Q: What is the target, and where is its site?

A: It is a PH domain-containing protein from Pseudomonadota. The site consists mostly of strands and loops, mixing hydrophobic and charged residues.

Q: Here is the target: MENEEMMIHVRFAPDGTVVKISECPSELSTQQWFNLLASSTTDHYETLSGGRALFRLPKQQVDQLKSSAA

And the starting antibody Fv: VH: QVQLVQSGAEVKKPGSSVKVSCKASGYTLGSFTIEWVRQAPGQGLEWMGIIDTYEGDIDYNQRFKGRVTITADESTSTAYMELSSLRSEDTAVYYCARENYYKGTTSALWGQGTLVTVSS VL: DIVMTQTPLSLSVTPGQPASISCRSSQSLDQPFLKGLLHWYLQKPGQSPQLLIYEISNRASGVPDRFSGSGSGTDFTLKISRVEAEDVGVYYCMQSLQYPPTFGQGTKLEIK

This is the structural model for those sequences.
């Protein structure tokens, strides 16, 4: 059974402050959500231009992380 | 094979507008970003702006002060850059480029360039 | 905007000899959560620019191992261990730390 991948986009200020992050649960701040995602993987994180990055994670893992925040 | 194909060269008068198209051909599934970069004759590269089709985000180089409008038409896999209030110094080759962040690839795709000549 | 300064602006190199290009940013490109935010492009005569080195030191697909990049903070270097005829063109560095991304002025490499 193949897992569907989900992309979570992050944008940082030059100092590393999280300015924007997609799929953030209402229970968490943007910084808390970034910290949770970053702690869950080191291999599925990519740097993009303009102070951006993304996580490529299985949708089930993202859903599980969201559920654990409730 | 994936290519970015741009519209043809244009000759414009000062004060008018130009709209350059950039169509992805071949394989176009999934989210991508399109950046626009220009190069005046004999000069270096100047970033103009970016559209992210996944997030719907658009960012512009403030140097152009609202003269640039970047759009996308998802039904045709085409991005557009419109530059208004043209001046002679806007004569340049305009490139689109695609940042490919699907699958972790490091290659960037660049269109062939569109020469826009602004002359009185 | 971050200003990127390249030196030299022009190089003339005998085939088989090394070449080195410097790129300096007006502010540090270090960031705690992002990989190297400095990239190199090559524009061969009559062509669109193409990615050469990404994230300071990683070669793009198909780029020979005679190309290497290094640096941190404000100072970055592209090296070609043995210049070949196919290496002619204009080399640009570009920062991706913040919008707008900005390029160096370019370094034209020619064969002597």
């Amino acid at each position: 059974m193949e897992n569907e991948e989900m992309m979570i986009h992050v944008r940082f200020a030059p100092d590393g402050t999280v300015v924007k992050i997609s799929e953030c649960p209402s229970e968490l701040s943007t910084q808390q959500w970034f910290n949770l995602l970053a702690s869950s993987t080191t291999d599925h994180y990519e740097t993009l231009s303009g102070g951006r990055a993304l996580f490529r994670l299985p949708k089930q893992q993202v859903d599980q992380l969201k559920s654990s925040a409730a | 094979q994936v290519q970015l194909v741009q519209s043809g060269a244009e000759v414009k008068k000062p004060g008018s507008s130009v709209k350059v198209s950039c169509k992805a051909s071949g394989y176009t599934l999934g989210s991508f970003t399109i950046e626009w970069v220009r190069q005046a004759p004999g000069q270096g590269l100047e970033w103009m702006g970016i559209i992210d089709t996944y997030e719907g985000d658009i960012d512009y180089n403030q140097r152009f002060k609202g003269r640039v409008t970047i759009t996308a038409d998802e039904s045709t896999s085409t991005a557009y850059m419109e530059l208004s209030s043209l001046r002679s110094e806007d004569t340049a080759v305009y490139y689109c480029a695609r940042e490919n962040y699907y699958k972790g690839t490091t290659s960037a795709l660049w269109g062939q360039g569109t020469l826009v000549t602004v002359s009185s | 905007d971050i200003v990127m300064t390249q030196t030299p602006l022009s190089l003339s190199v005998t085939p088989g000899q090394p070449a080195s290009i410097s790129c300096r940013s007006s502010q540090s490109l270090d960031q705690p959560f992002l990989k190297g935010l400095l990239h190199w492009y090559l524009q061969k005569p009559g062509q669109s620019p193409q990615l050469l080195i990404y994230e300071i030191s990683n070669r793009a697909s198909g780029v020979p191992d005679r190309f290497s990049g290094s640096g941190s903070g404000t100072d970055f270097t592209l090296k070609i261990s043995r210049v070949e005829a196919e290496d002619v063109g204009v080399y640009y560095c570009m920062q991706s730390l913040q919008y707008p991304p900005t390029f160096g002025q370019g370094t034209k490499l020619e064969i002597k």

How are mutations judged?

A: Every structure and outcome comes from computational prediction, not measurement. Binder residues carry H: or L: for the heavy or light chain, each numbered sequentially; target residues have no prefix. Each trial modifies the incumbent, the best design so far.

Q: Do H:I50W, H:D59Y, H:K103W and L:F33N help or harm binding?

A: They harm it, by prediction. No reliable pose emerges, so the new contacts are unknown. Losing H:D59's salt bridge to R11, or L:F33's ring against F12, G16 and F34, could contribute.

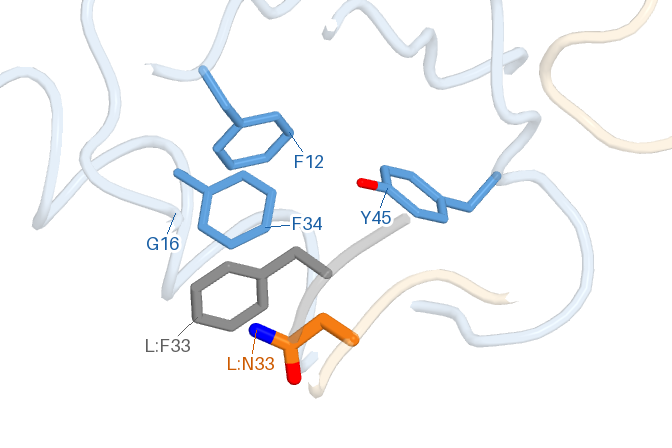
L:F33N overlaid on the earlier pose, with the old side chain gray, the new orange, and target F12, G16, F34 and Y45 blue. In every panel, a dashed line is a polar contact in that particular model; the text goes by what most predictions agree on, which may be fewer bonds.

Q: After H:Y102R and L:D30Y, is binding more or less avid?

A: More avid, as modelled, and both are kept. H:R102 grazes E46 as well as R56, while L:Y30, like the aspartate, only brushes P14. These contacts hardly explain the gain.

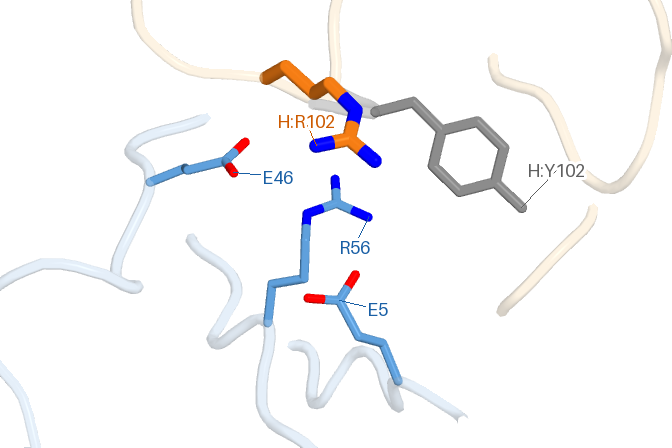
H:Y102R near target E46 and R56, with the old binder overlaid on the new pose.

Q: Sort H:Y101P with L:S96A: stronger, weaker or unchanged?

A: Predicted weaker, with no dependable pose. H:Y101 lies against M7, L48 and L54 and makes a backbone hydrogen bond to R56; L:S96 rests on S49. Neither mutation can be blamed alone.

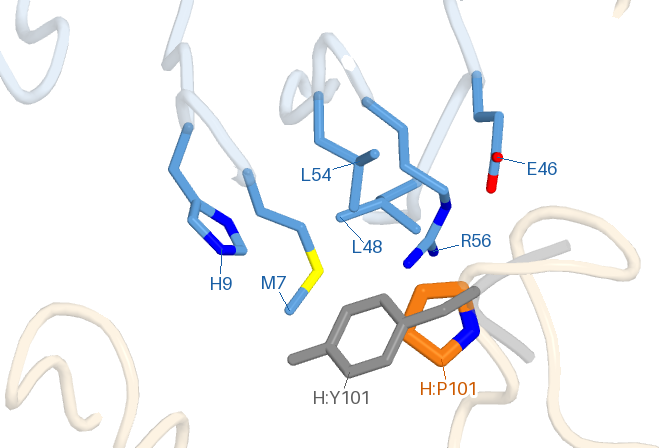
H:Y101P with target M7, L48, L54 and R56.

Q: With H:D57T, H:E99D, H:Y101L and L:F33E, how would the binder fare?

A: Likely worse than the incumbent, and its placement is uncertain. H:D57 gives up the charge that pairs with R11 and K20, H:E99's reach toward S49 and R52 shortens, and a carboxylate replaces the ring beside F12 and F34. Any could matter.

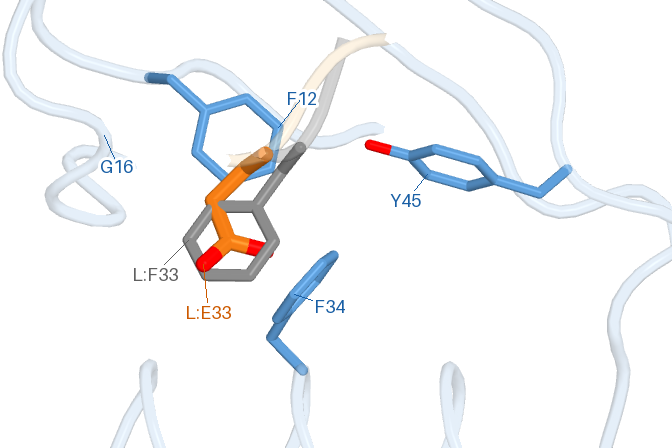
L:F33E with target F12, F34 and Y45.

Q: Does the L:Q31L, L:Y99F variant bind less or more avidly?

A: Less avidly, by prediction. L:L31 trades F12 for D15 while retaining G16. L:F99 lacks the hydroxyl that bonded to R52 and only skims G50, plausibly loosening the hold on that loop.

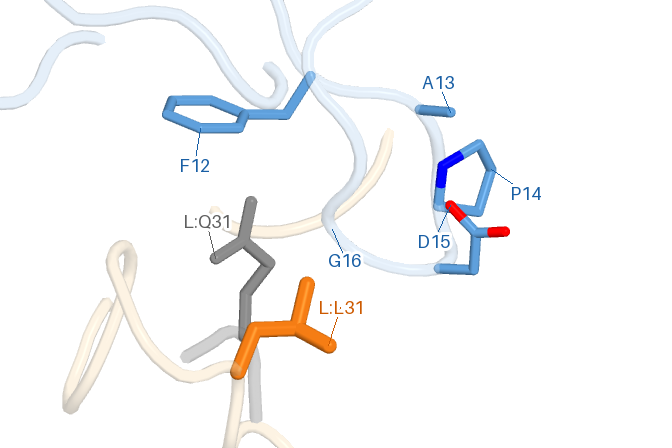
L:Q31L with target F12, D15 and G16.

Q: Do H:T105G, L:F33Y, L:Y99F and L:P101L help or harm?

A: They are predicted to help, and all are kept. H:G105 gains a backbone hydrogen bond with T47, L:L101 reaches S49, and L:Y33 preserves the phenylalanine's contacts. L:F99 again loses the R52 hydrogen bond but now nestles against S49, G50 and R52, suggesting its fit depends on its neighbors.

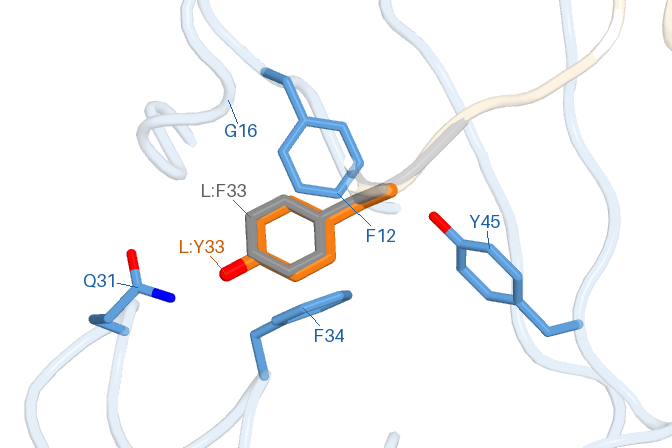
L:F33Y with target F12, G16, F34 and Y45.

Q: After L:P32Y, L:L34H and L:L97S, is binding more or less avid?

A: Less avid, as computed. L:Y32 retains the G16 contact, but L:H34 loses G51, L:S97 loses P14, and L:Y33's hydrogen bond to Y45 disappears. Polar side chains may fill these spots less well than leucines.

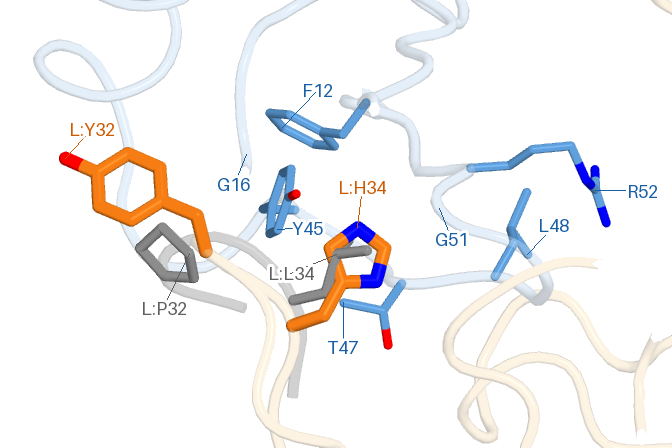
L:L34H and L:P32Y with target F12, G16, T47 and G51.

Q: Sort L:Q31H, L:K35L, L:L97Y and L:F99W together: stronger, weaker or unchanged?

A: No predicted change to speak of, so the incumbent stays. L:H31 gains a hydrogen bond to A13's backbone, and L:W99 one to S49. Losses may offset these: L:K35's bond to T47, L:L97's to G51, and heavy-chain salt bridges to R11 and K20.

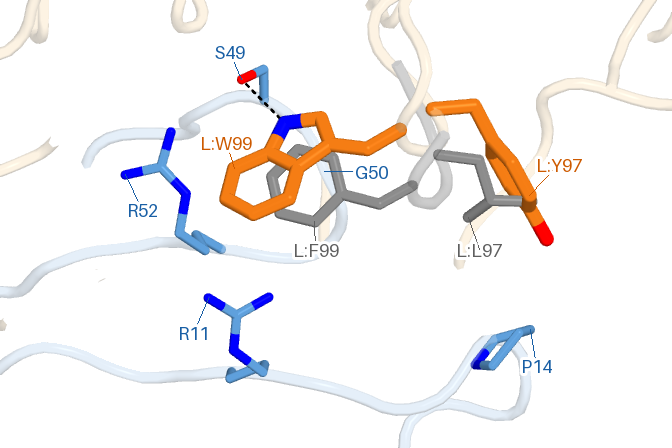
L:F99W and L:L97Y with target P14, S49, G50 and R52.

Q: How would H:G105T, L:Q31G and L:S96A fare?

A: Likely worse than the incumbent. H:T105 loses the T47 backbone bond and L:G31 leaves G16, whereas L:A96 keeps serine's contacts. H:E55's bond to H9 and H:D57's bridge to R11 also go, so the cause is unclear.

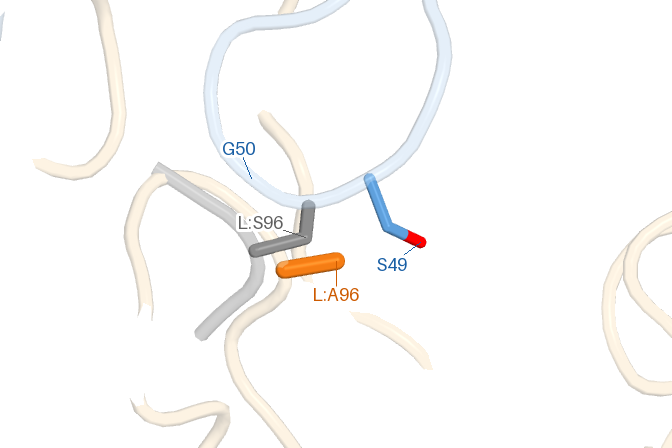
L:S96A with target S49 and G50.

Q: Does the H:D57Q, L:Q31Y, L:F99W variant bind less or more avidly?

A: Less avidly, in the model. L:Y31 adds hydrogen bonds to the F12 and A13 backbone, and L:W99 to S49. But neutral H:Q57 cannot form salt bridges with R11 and K20, and H:D59 loses R11 too. The lost charge pairing may outweigh the gains.

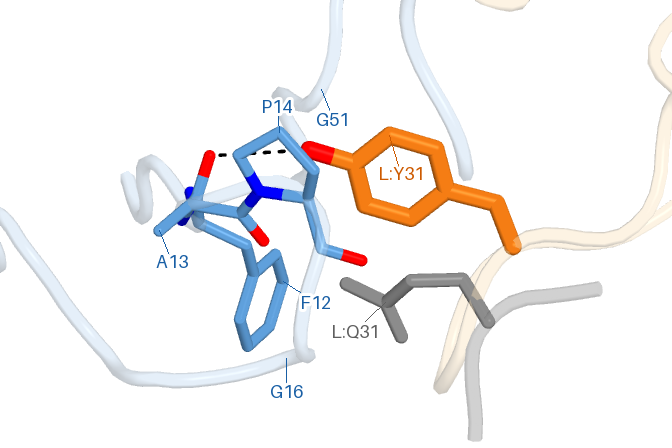
L:Q31Y with target F12, A13, P14 and G51.

Q: Do H:N100G, H:Y101I, H:K103Q and L:K35P help or harm?

A: They are expected to harm binding. H:I101 meets E46 instead of hydrophobic L48 and L54, and L:P35 touches T47 without lysine's backbone bond. H:100 and H:103 make no stable contact before or after.

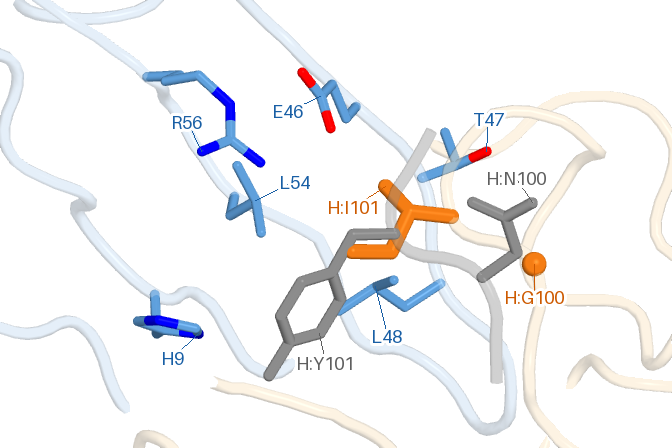
H:Y101I and H:N100G with target E46, L48 and L54.

Q: After L:Y33M and L:S96G, is binding more or less avid?

A: Less avid, by prediction. L:M33 keeps F12 and F34 but loses G16, while L:G96 no longer rests on S49. L:K35's bond to T47 also goes. A flat ring may suit this aromatic patch better than flexible methionine.

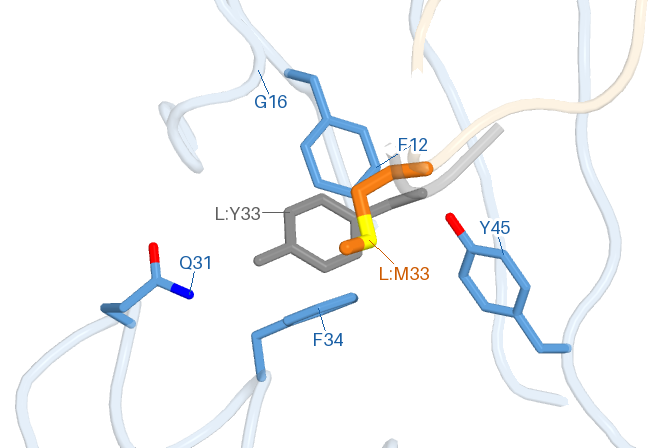
L:Y33M with target F12, G16 and F34.

Q: Which bin for H:E55L, H:Y101L, H:R102S and H:G105A: stronger, weaker or unchanged?

A: Weaker, as modelled. Serine removes a positive charge near R56, and backbone bonds to K20 and R56 appear. However, H:L55 loses the H9 hydrogen bond, H:L101 loses L54, and H:A105 loses T47, which together may cost more.

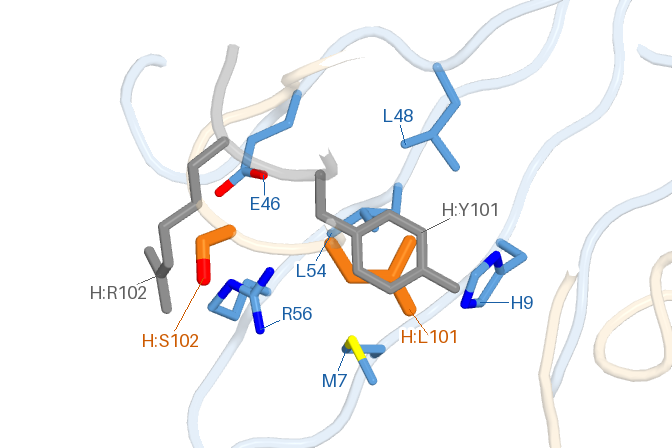
H:Y101L and H:R102S with target E46, L48, L54 and R56.

Q: How would H:Y54S, H:Y101P and H:G105T fare?

A: Likely on par with the incumbent, which stays. H:S54 loses M7 and most contact with H9, H:P101 keeps only L48, and H:T105 loses T47. H:D52 gains a salt bridge to R52, but it does so in several weaker variants too, so the contacts leave this tolerance unexplained.

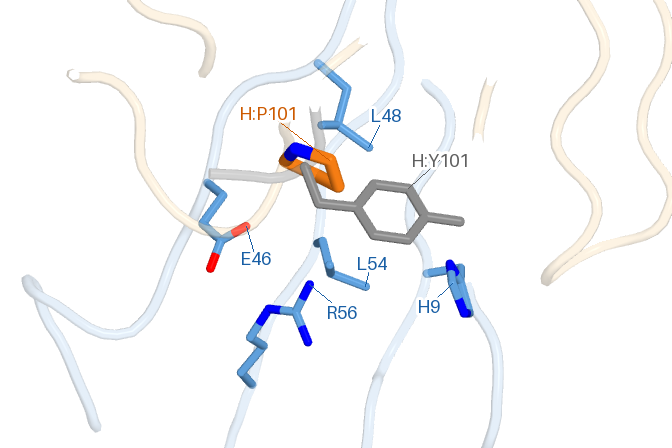
H:Y101P with target L48 and L54.

Q: Does the H:Y101I, L:Q31L, L:K35P variant bind less or more avidly?

A: Less avidly, as computed. H:I101 keeps L48 and L54 and adds E46, L:L31 adds P14, and L:P35 swaps a T47 hydrogen bond for packing. T47 finds other partners, but L:P32 and L:Y33 leave G16 and L:L34 leaves G51. No single cause stands out.

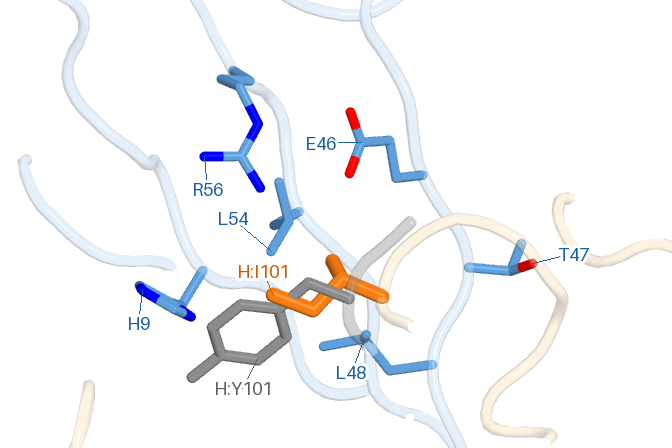
H:Y101I with target E46, L48 and L54.

Q: Do H:R102G, L:Q31L and L:K35P help or harm?

A: They help, by prediction, and all are kept. L:L31 stays on G16, and L:P35 again trades its T47 bond for packing. The charge beside R56 is gone, and H:G102 and H:K103 form backbone hydrogen bonds with T47, perhaps allowed by glycine's flexibility. The previous trial shares both light-chain mutations, so the difference lies in gaining H:G102, retaining H:Y101, or both.

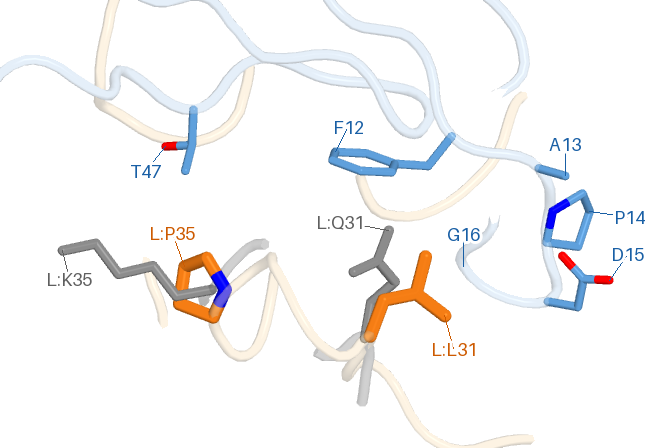
L:Q31L and L:K35P with target G16 and T47.

Q: Which design is best overall?

A: This last one, predicted to bind far better than the start, with moderate confidence in its interface. Relative to the start, it carries H:Y102G, H:T105G, L:D30Y, L:Q31L, L:F33Y, L:K35P, L:Y99F and L:P101L.

Its sequence: VH: QVQLVQSGAEVKKPGSSVKVSCKASGYTLGSFTIEWVRQAPGQGLEWMGIIDTYEGDIDYNQRFKGRVTITADESTSTAYMELSSLRSEDTAVYYCARENYGKGGTSALWGQGTLVTVSS VL: DIVMTQTPLSLSVTPGQPASISCRSSQSLYLPYLPGLLHWYLQKPGQSPQLLIYEISNRASGVPDRFSGSGSGTDFTLKISRVEAEDVGVYYCMQSLQFPLTFGQGTKLEIK

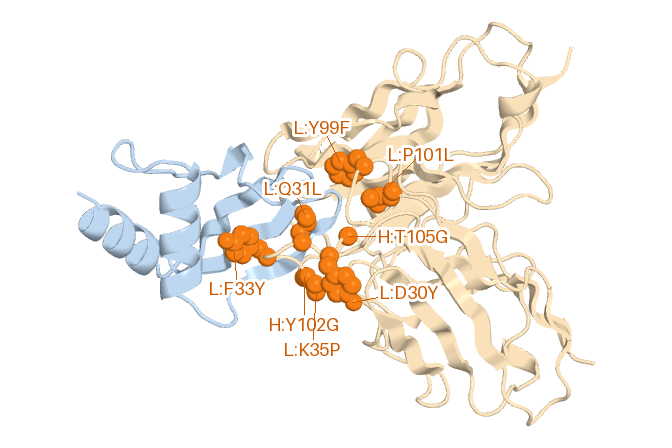
The final complex, with the target pale blue, the binder pale orange and the changed side chains as orange spheres.

Q: What does this target want from a binder?

A: The predictions favor acidic side chains facing its basic ones: H:D57 and H:D59 at R11, H:D57 also at K20, and H:D52 and H:E99 at R52. They favor an aromatic L:33 against F12 and F34, leucines at L:34 and L:97, and hydrophobic L:F99 and L:L101 around S49. In the heavy chain's third binding loop, they favor H:Y101 over M7, L48 and L54, followed by a glycine-rich stretch whose backbone can pair with T47.

They argue against neutralizing H:D57, removing the ring at L:33 and, usually, replacing H:Y101, although proline there is tolerated in one combination. Because every trial bundles mutations, each preference for a single position remains an inference.